The target was a UBP-type domain-containing protein, with this sequence: MRDHSDHAGQAFTLRSMNGCPHAAELPTPEPSPRWETCPDCLESGQHPVQLRLCLSCGNVGCCDSSAGRHATKHAGDTGHQVMRSFQPGESWRWCYSCQSLV

The starting minibinder had this sequence: MTKEEIYKIIKEFFENPNPSDKELKEYMKLGLEILKNKGYKVKELIKYSKKYKNATSKEEKQGTIYNVFEAIEELLNQ

Modelled complex:
């Protein structure tokens, strides 16, 4: 039984599997980012507040605190539901359809 | 607060898919207090607090709490 090492670091991290079918279908390894920043923001002269990486295809879009909300628009346009933070040192993932961390 | 009590709180956060605004505030407050008691730099505590306060979306609030709990988990595993 591996419970001891799971308690030490893995058993308390239930991020990716709790009730989200979209997270279960993500490619491994994650896609390379297609852009260093949100290209739609650059084109429109907007400044992204934070960046998100689409874990289905590698698209980079700005967060919902940004004027353009381009990561959410990408999810709507493509059906790709799972992104992660693309801020330095951040790893959390979000599913737009579940409206929760995954 | 014991290591086991802290892990229980972190587990409860990740097992709650739809926390209320009140629950989010309590997790954030508790996470910052744990980091402070573990000797985390005041500059970093202020950074997390401001990021949470300025968050306008559910994903950003939960993402900030995630970052705080990740930092706590890292400290506990050293």
């Amino acid at each position: 039984m591996r419970d001891h090492s799971d308690h030490a670091g893995q058993a308390f991290t239930l991020r990716s599997m709790n009730g989200c079918p979209h997270a279960a279908e993500l490619p491994t390894p994650e896609p390379s980012p297609r852009w260093e920043t949100c290209p739609d923001c650059l084109e429109s002269g907007q400044h992204p507040v934070q960046l998100r990486l689409c874990l289905s295809c590698g698209n980079v879009g700005c967060c919902d605190s940004s004027a353009g909300r381009h990561a959410t628009k990408h999810a709507g346009d493509t059906g790709h539901q799972v992104m992660r933070s693309f801020q330095p040192g951040e790893s959390w993932r979000w599913c737009y359809s579940c409206q929760s961390l995954v | 607060m014991t290591k086991e009590e802290i892990y229980k709180i972190i587990k409860e956060f990740f097992e709650n898919p739809n926390p209320s605004d009140k629950e989010l505030k309590e997790y954030m407050k508790l996470g910052l207090e744990i980091l402070k008691n573990k000797g985390y730099k005041v500059k970093e505590l202020i950074k997390y607090s401001k990021k949470y306060k300025n968050a306008t979306s559910k994903e950003e609030k939960q993402g900030t709490i995630y970052n705080v709990f990740e930092a706590i988990e890292e400290l506990l595993n050293q």

All structures and binding outcomes described here were computed, and none was measured.

The first candidate made two substitutions in the binder, tyrosine 7 to phenylalanine and glutamate 59 to phenylalanine. Tyr7, in helix 1, only grazed the target's His7 and Ala8. Glu59, in helix 4, formed a salt bridge with the target's Arg52 and rested against its Trp92 and Trp94, but also sat near the like charge of its Asp64. The candidate came out far behind the starting design in the prediction. No reliable binding arrangement emerged. Position 59 was the likelier cause, perhaps because a bulky ring did not fit, but the substitutions were not separated.

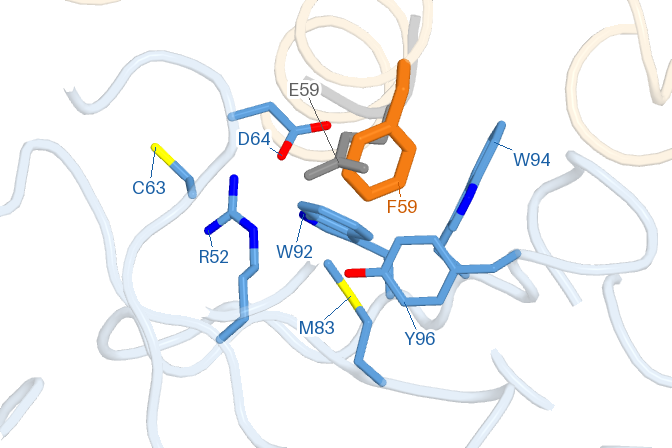
Binder glutamate 59 to phenylalanine near target Arg52, Asp64, Trp92 and Trp94, with the old side chain gray, the new one orange and target residues blue. These views use one predicted model apiece and draw its polar contacts as dashes; the discussion ignores those that don't recur across predictions.

With the starting design still the current lead, the next candidate changed glutamate 59 to lysine, reversing the charge paired with the target's Arg52. In the prediction it fell far behind. The binder could not be placed with confidence, plausibly because lysine and arginine repelled each other.

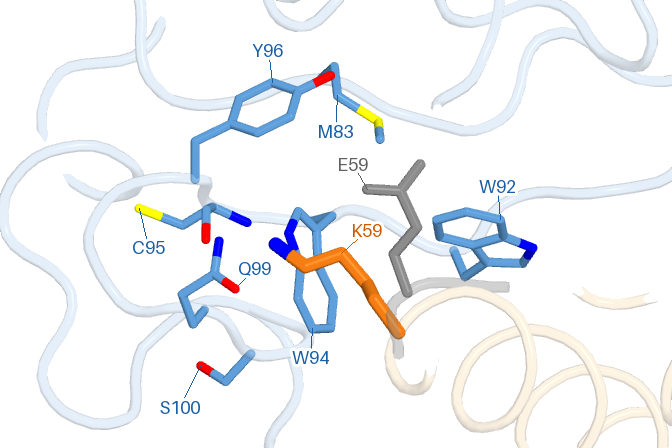
Binder glutamate 59 to lysine, overlaid on the earlier design's pose, near target Met83, Trp92 and Trp94.

Glutamate 59 to leucine put an uncharged side chain where the acid had met the target's Arg52 and tryptophans. This came out behind the current lead. Leu59 still touched the target's Trp92 and Trp94, but the salt bridge was gone and the binder shifted, its Lys58 and Gln62 losing contact with Trp94. Leucine apparently offered too little in return, despite some new contacts elsewhere.

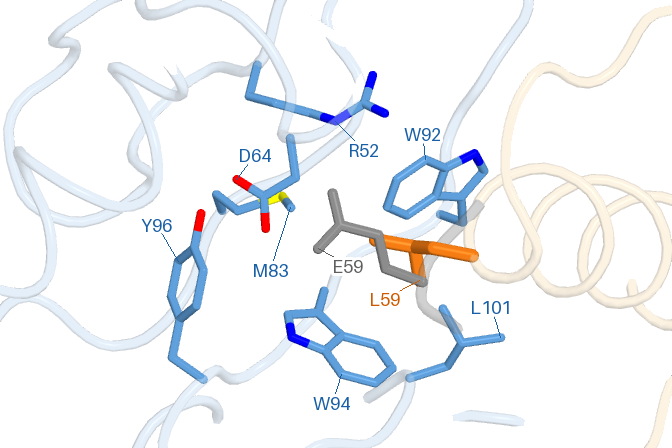
Binder glutamate 59 to leucine, among target Arg52, Asp64, Trp92 and Trp94.

Next came isoleucine 10 to tryptophan with lysine 58 to tryptophan. Ile10, in helix 1, brushed the target's Phe12, while Lys58, in helix 4, lay against the target's Trp94. The prediction put the pair behind. The binder's Trp10 reached the target's Leu14, but its Trp58 hardly met Trp94. The large rings may have fitted poorly, though neither could be blamed alone.

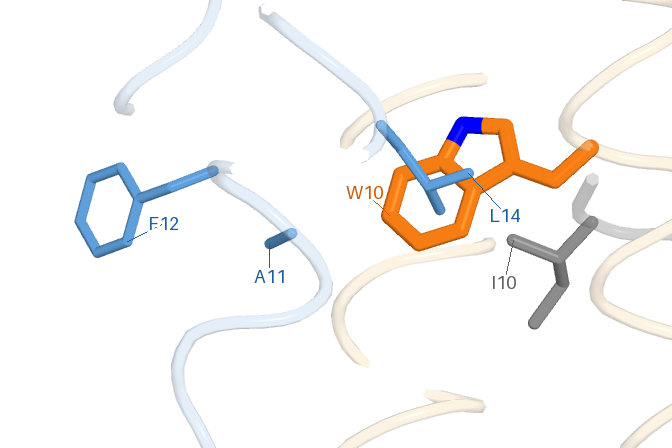
Binder isoleucine 10 to tryptophan, beside target Ala11, Phe12 and Leu14.

Phenylalanine 14 to glutamate replaced a helix 1 ring that leaned on the target's Arg15. The candidate came out about level and was not kept. The binder shifted, and Glu14 lay against the target's Phe12 and Leu14 without forming a salt bridge to Arg15. The ring seemed replaceable, but an acid brought no advantage.

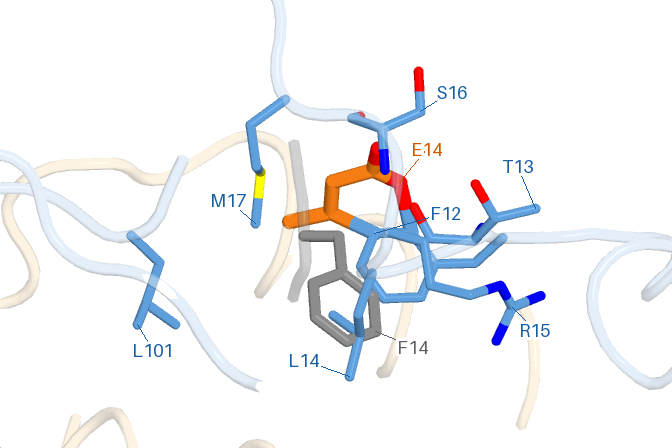
Binder phenylalanine 14 to glutamate, with target Phe12, Leu14 and Arg15.

Back in helix 4, a candidate changed glutamate 60 to lysine. Glu60 formed a salt bridge with the target's Arg52, touched its Cys63 and hydrogen-bonded to its Ser65. This one landed far behind in the prediction. There was no trustworthy model of the complex, probably because attraction to Arg52 had become repulsion.

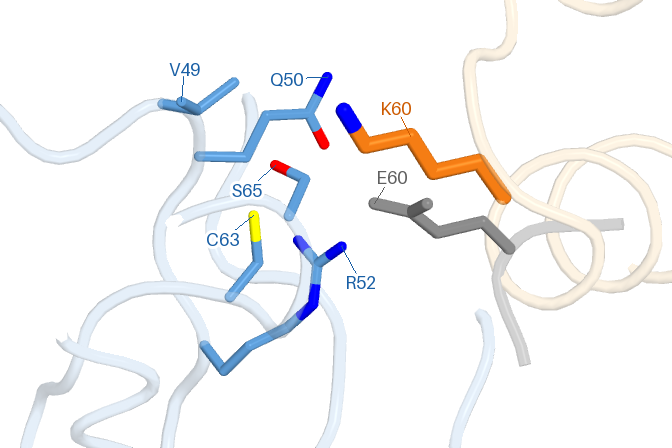
Binder glutamate 60 to lysine, near target Arg52, Cys63 and Ser65.

Glutamate 59 to arginine again replaced the acid near the target's Arg52, Asp64 and tryptophans. It came out far behind the current lead. No dependable placement was found. Although arginine can pair with aspartate and stack on tryptophan, the result suggested, as lysine had, that a long positive side chain was unwelcome beside Arg52.

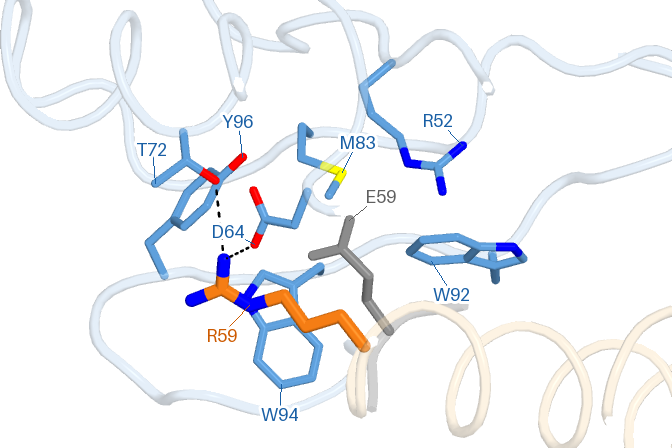
Binder glutamate 59 to arginine, near target Arg52, Asp64, Trp92 and Trp94.

Another candidate combined glutamate 59 to leucine with glutamate 60 to proline, replacing both acids that paired with the target's Arg52. The prediction left it far behind, and its binding arrangement was uncertain. Leucine alone had cost less, so the proline apparently added to the damage, perhaps by removing Arg52's remaining partner or by straining the backbone.

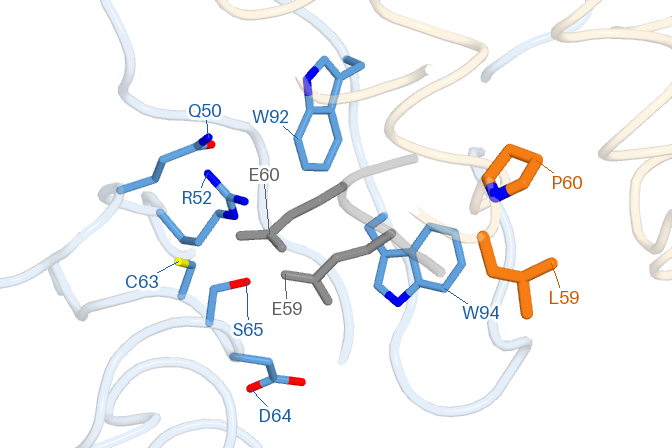
Binder glutamate 59 to leucine and glutamate 60 to proline, overlaid on the earlier design's pose, near target Arg52, Ser65, Trp92 and Trp94.

Lysine 58 to aspartate was then paired with glutamate 60 to aspartate. Lys58 lay on the target's Trp94, and Glu60 engaged the target's Arg52, Cys63 and Ser65. This candidate came out ahead in the prediction and became the current lead, carrying both substitutions forward. Asp58 only skimmed Trp94, while Asp60 kept the glutamate's contacts and added a hydrogen bond to the backbone of Ser65. The shorter acid may have suited that target loop better, and acids near the start of a helix often stabilize it, but neither substitution could take sole credit.

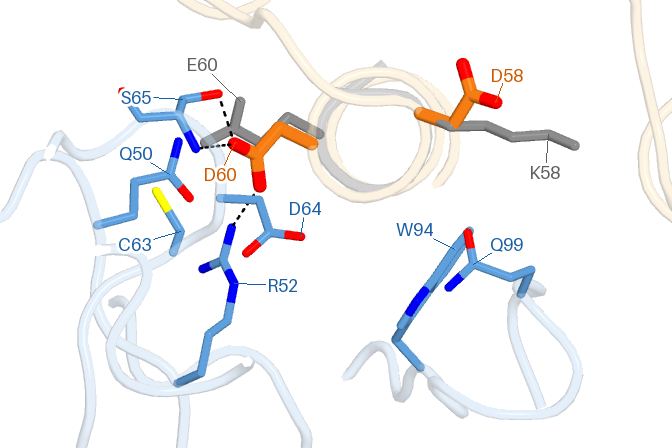
Binder glutamate 60 to aspartate and lysine 58 to aspartate, with target Arg52, Cys63, Ser65 and Trp94.

The next substitutions were tyrosine 7 to glutamate, in helix 1, and glycine 39 to asparagine, in a loop. Neither original residue had a consistent target contact in the current lead. The prediction was essentially unchanged, and the pair was set aside. The replacements made no lasting contact either, which probably explained the tie.

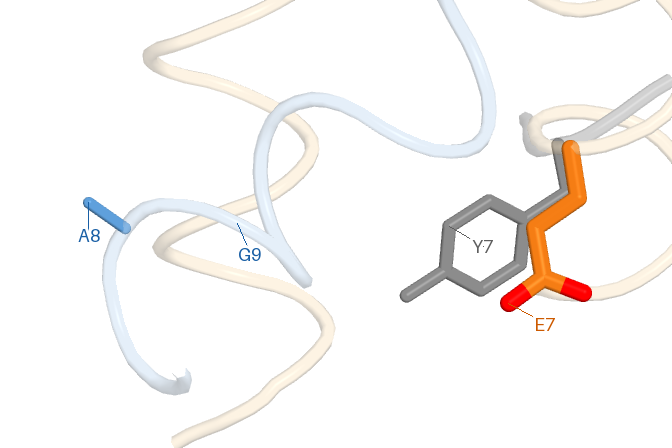
Binder tyrosine 7 to glutamate, with target Ala8 and Gly9.

Asparagine 18 to lysine altered a binder loop residue with no regular partner on the target. It finished about even with the current lead, which stayed in place. Lys18 grazed the target's Cys98, and the binder's Lys11 met the target's Leu14, but these contacts were apparently too marginal to matter.

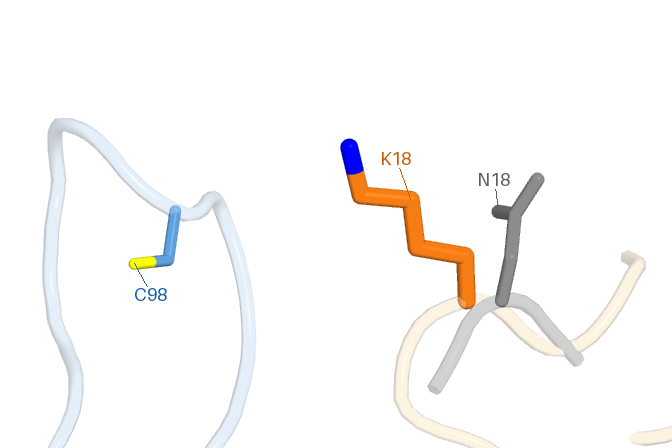
Binder asparagine 18 to lysine, beside target Cys98.

Then came glutamate 59 to proline. In the current lead, Glu59 paired with the target's Arg52, sat close to its Asp64, and touched its Met83, Trp92 and Trp94. The prediction placed this candidate ahead, making it the current lead. Pro59 gave up the salt bridge but stayed against both tryptophans. New hydrogen bonds joined the backbone of binder Asn54 to target Ser65, and binder Thr56 to the backbone of target Asp64. The binder's Lys11 also met the target's Leu14, while its Asp60 lost touch with the target's Cys63.

Proline plausibly relieved the repulsion from Asp64 while offering the tryptophans a compact nonpolar ring. Leucine had also removed the charge, so shape may have mattered, as proline often fits well in the first turn of a helix. Leucine, however, had been tried before the neighboring aspartates were in place.

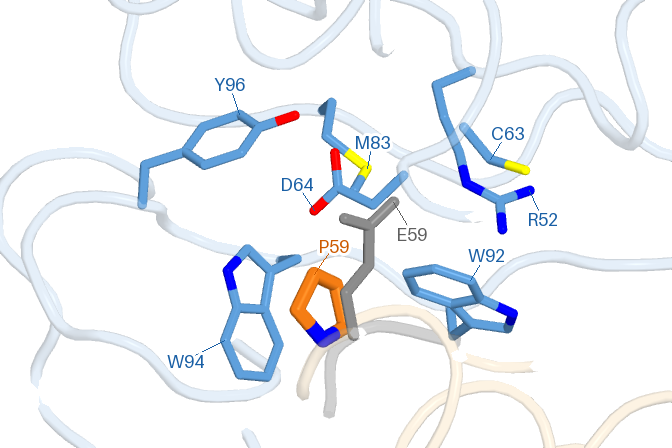
Binder glutamate 59 to proline, among target Arg52, Asp64, Trp92 and Trp94.

Lysine 38 to leucine changed a helix 2 residue that lay away from the target. The result was a near tie, and lysine stayed. Leu38 was also out of reach, and the loss of a contact between binder Glu70 and target Phe12 seemed to cost little.

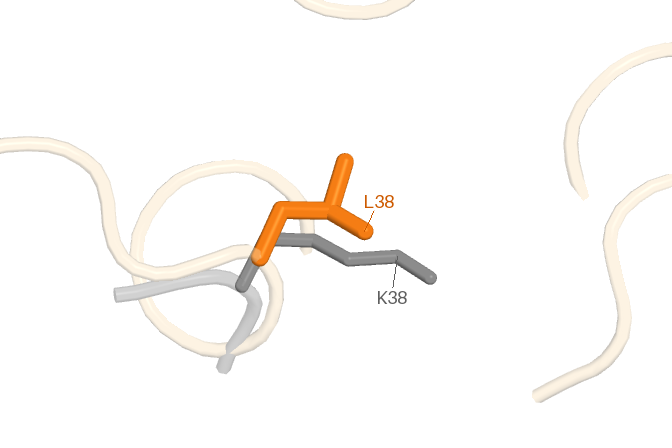
Binder lysine 38 to leucine, with no target residue close enough to draw.

In helix 3, valine 42 to aspartate changed another residue clear of the interface. This came out roughly level and was not adopted. Asp42 found no target partner. The binder's Lys11 left the target's Leu14, and its Tyr66 lost a hydrogen bond to the target's Arg15, suggesting that neither contact was decisive.

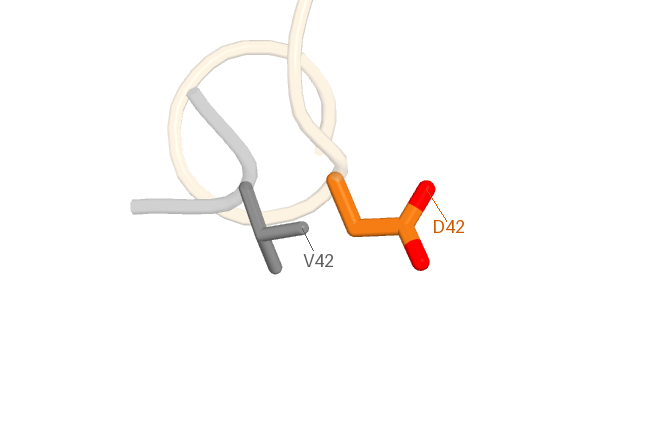
Binder valine 42 to aspartate, with no target residue near enough to appear.

Asparagine 67 to lysine replaced a helix 4 residue that lay against the target's Glu90 and hydrogen-bonded to it. The candidate came out behind in the prediction. Lys67 still touched Glu90, but bonded to the backbone of the target's Gly89 and made no salt bridge. Despite its complementary charge, lysine was probably too long to reproduce asparagine's fit.

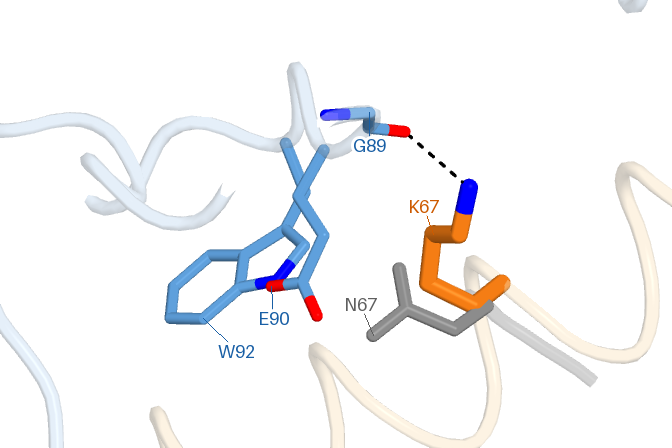
Binder asparagine 67 to lysine, with target Gly89, Glu90 and Trp92.

Tyrosine 7 to asparagine returned to a helix 1 position without a persistent target contact. The prediction hardly moved, and the current lead remained. Asn7 did not engage the target either, and the hydrogen bond from binder Tyr66 to target Arg15 again vanished at no evident cost.

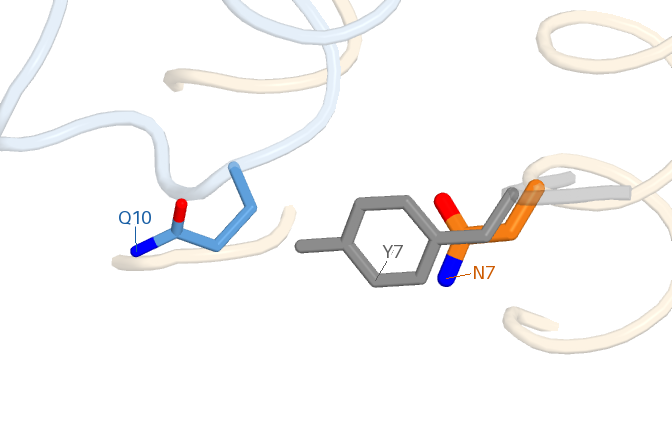
Binder tyrosine 7 to asparagine, near target Gln10.

The following candidate joined alanine 55 to arginine with asparagine 67 to glutamine. Ala55, in a binder loop, lightly touched the target's Ser65, and Asn67 held the target's Glu90. Together the substitutions came out behind. Arg55 had no stable contact, while Gln67 lay against the target's Glu90 and Trp92 and moved its hydrogen bond to the backbone of the target's Ser91. The binder shifted, bringing its Tyr48 onto the target's Val49 and Gln50, but its Lys51 lost a salt bridge to Glu90, and its Asn54 and Thr56 lost their bonds to the target's Ser65 and Asp64. A longer residue at 67 may again have fitted poorly, though the arginine could also have contributed.

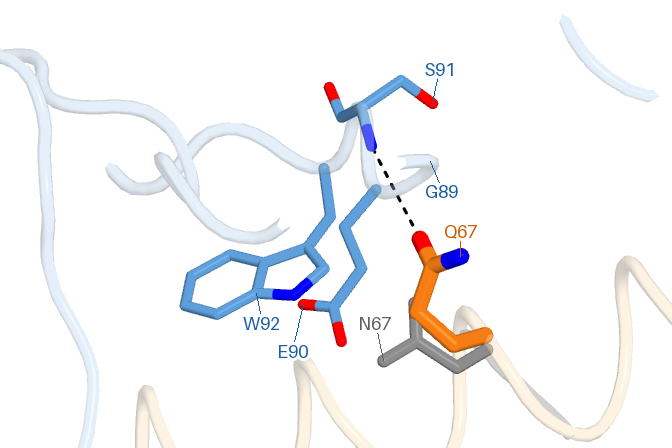
Binder asparagine 67 to glutamine, with target Gly89, Glu90, Ser91 and Trp92.

Tyrosine 66 to phenylalanine removed a hydroxyl group from helix 4. Tyr66 nestled against the target's Phe12, Trp92 and Leu101 and hydrogen-bonded to its Arg15. The candidate drew about level in the prediction and was not carried forward. Phe66 touched all the same residues without the hydrogen bond, so the ring probably did most of the work.

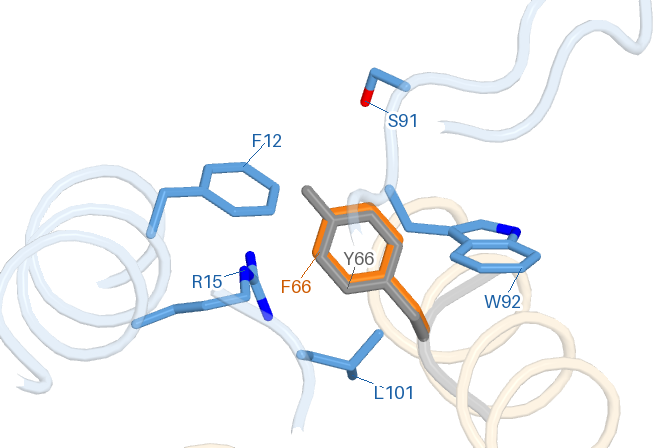
Binder tyrosine 66 to phenylalanine, among target Phe12, Arg15, Trp92 and Leu101.

Lysine 51 to aspartate reversed the charge of a helix 3 residue that formed a salt bridge with the target's Glu90. It came out ahead in the prediction and became the current lead. Asp51 only brushed the target's Gln50, and the binder's Lys47 took over the salt bridge. Lys47, a helical turn away, may have been the better-placed partner, although the contacts alone did not explain the gain.

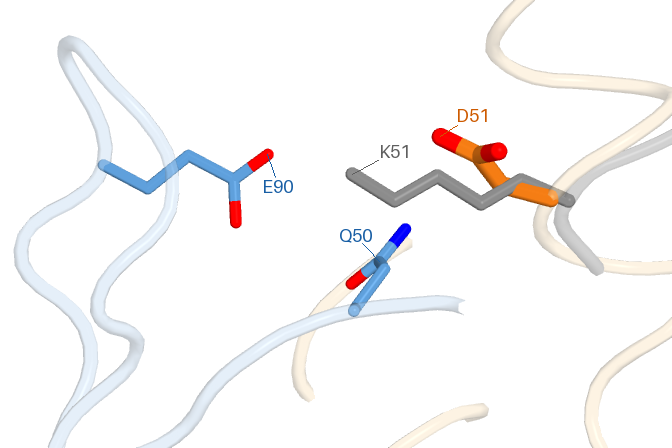
Binder lysine 51 to aspartate, with target Gln50 and Glu90.

That candidate was the best overall. It carried lysine 51 to aspartate, lysine 58 to aspartate, glutamate 59 to proline and glutamate 60 to aspartate. It came out far ahead of the starting design in the prediction, with a confidently modelled interface.

Its sequence was: MTKEEIYKIIKEFFENPNPSDKELKEYMKLGLEILKNKGYKVKELIKYSKDYKNATSDPDKQGTIYNVFEAIEELLNQ

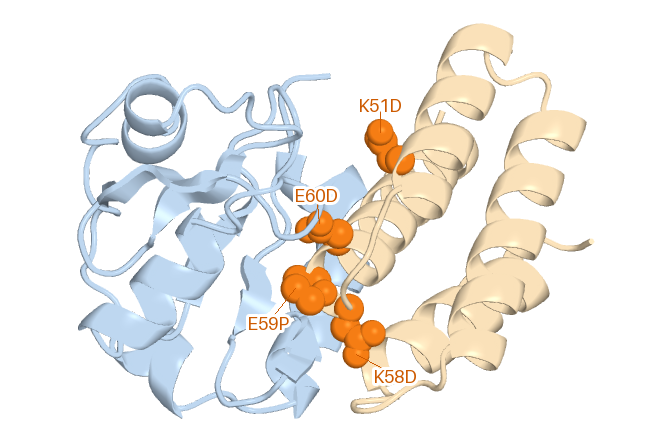
The whole final complex, with the target pale blue, the binder pale orange and the side chains that differed from the start as orange spheres.

What the predictions favored was an interface centered on binder helix 4 and the loop before it. Position 60 called for an acid, aspartate in the best design, to meet the target's Arg52 and Ser65. Position 59 did best as a compact proline against the target's Trp92 and Trp94, with the binder's Asp58 alongside. Just upstream, the backbone of binder Asn54 and the small polar Thr56 and Ser57 hydrogen-bonded to the target loop containing Asp64 and Ser65.

Further along the binder, Gln62 lay against the target's Trp94 and Leu101, and either tyrosine or phenylalanine served at 66 against the target's Trp92 and Leu101. The target's Glu90 was best met by a short amide, Asn67, together with a lysine at binder position 47. In helix 1, Phe13 and Phe14 covered the target's Leu101, Leu14 and Arg15, though the ring at 14 appeared dispensable in the starting design.

Substitutions at binder positions with little or no target contact, such as 18, 38 and 42, made little difference. The predictions argued against a positive charge at 59 or 60, leucine at 59, and lysine at 67. Phenylalanine at 59, proline at 60, glutamine at 67 and tryptophans at 10 and 58 also looked best avoided, though each was tried only alongside another substitution.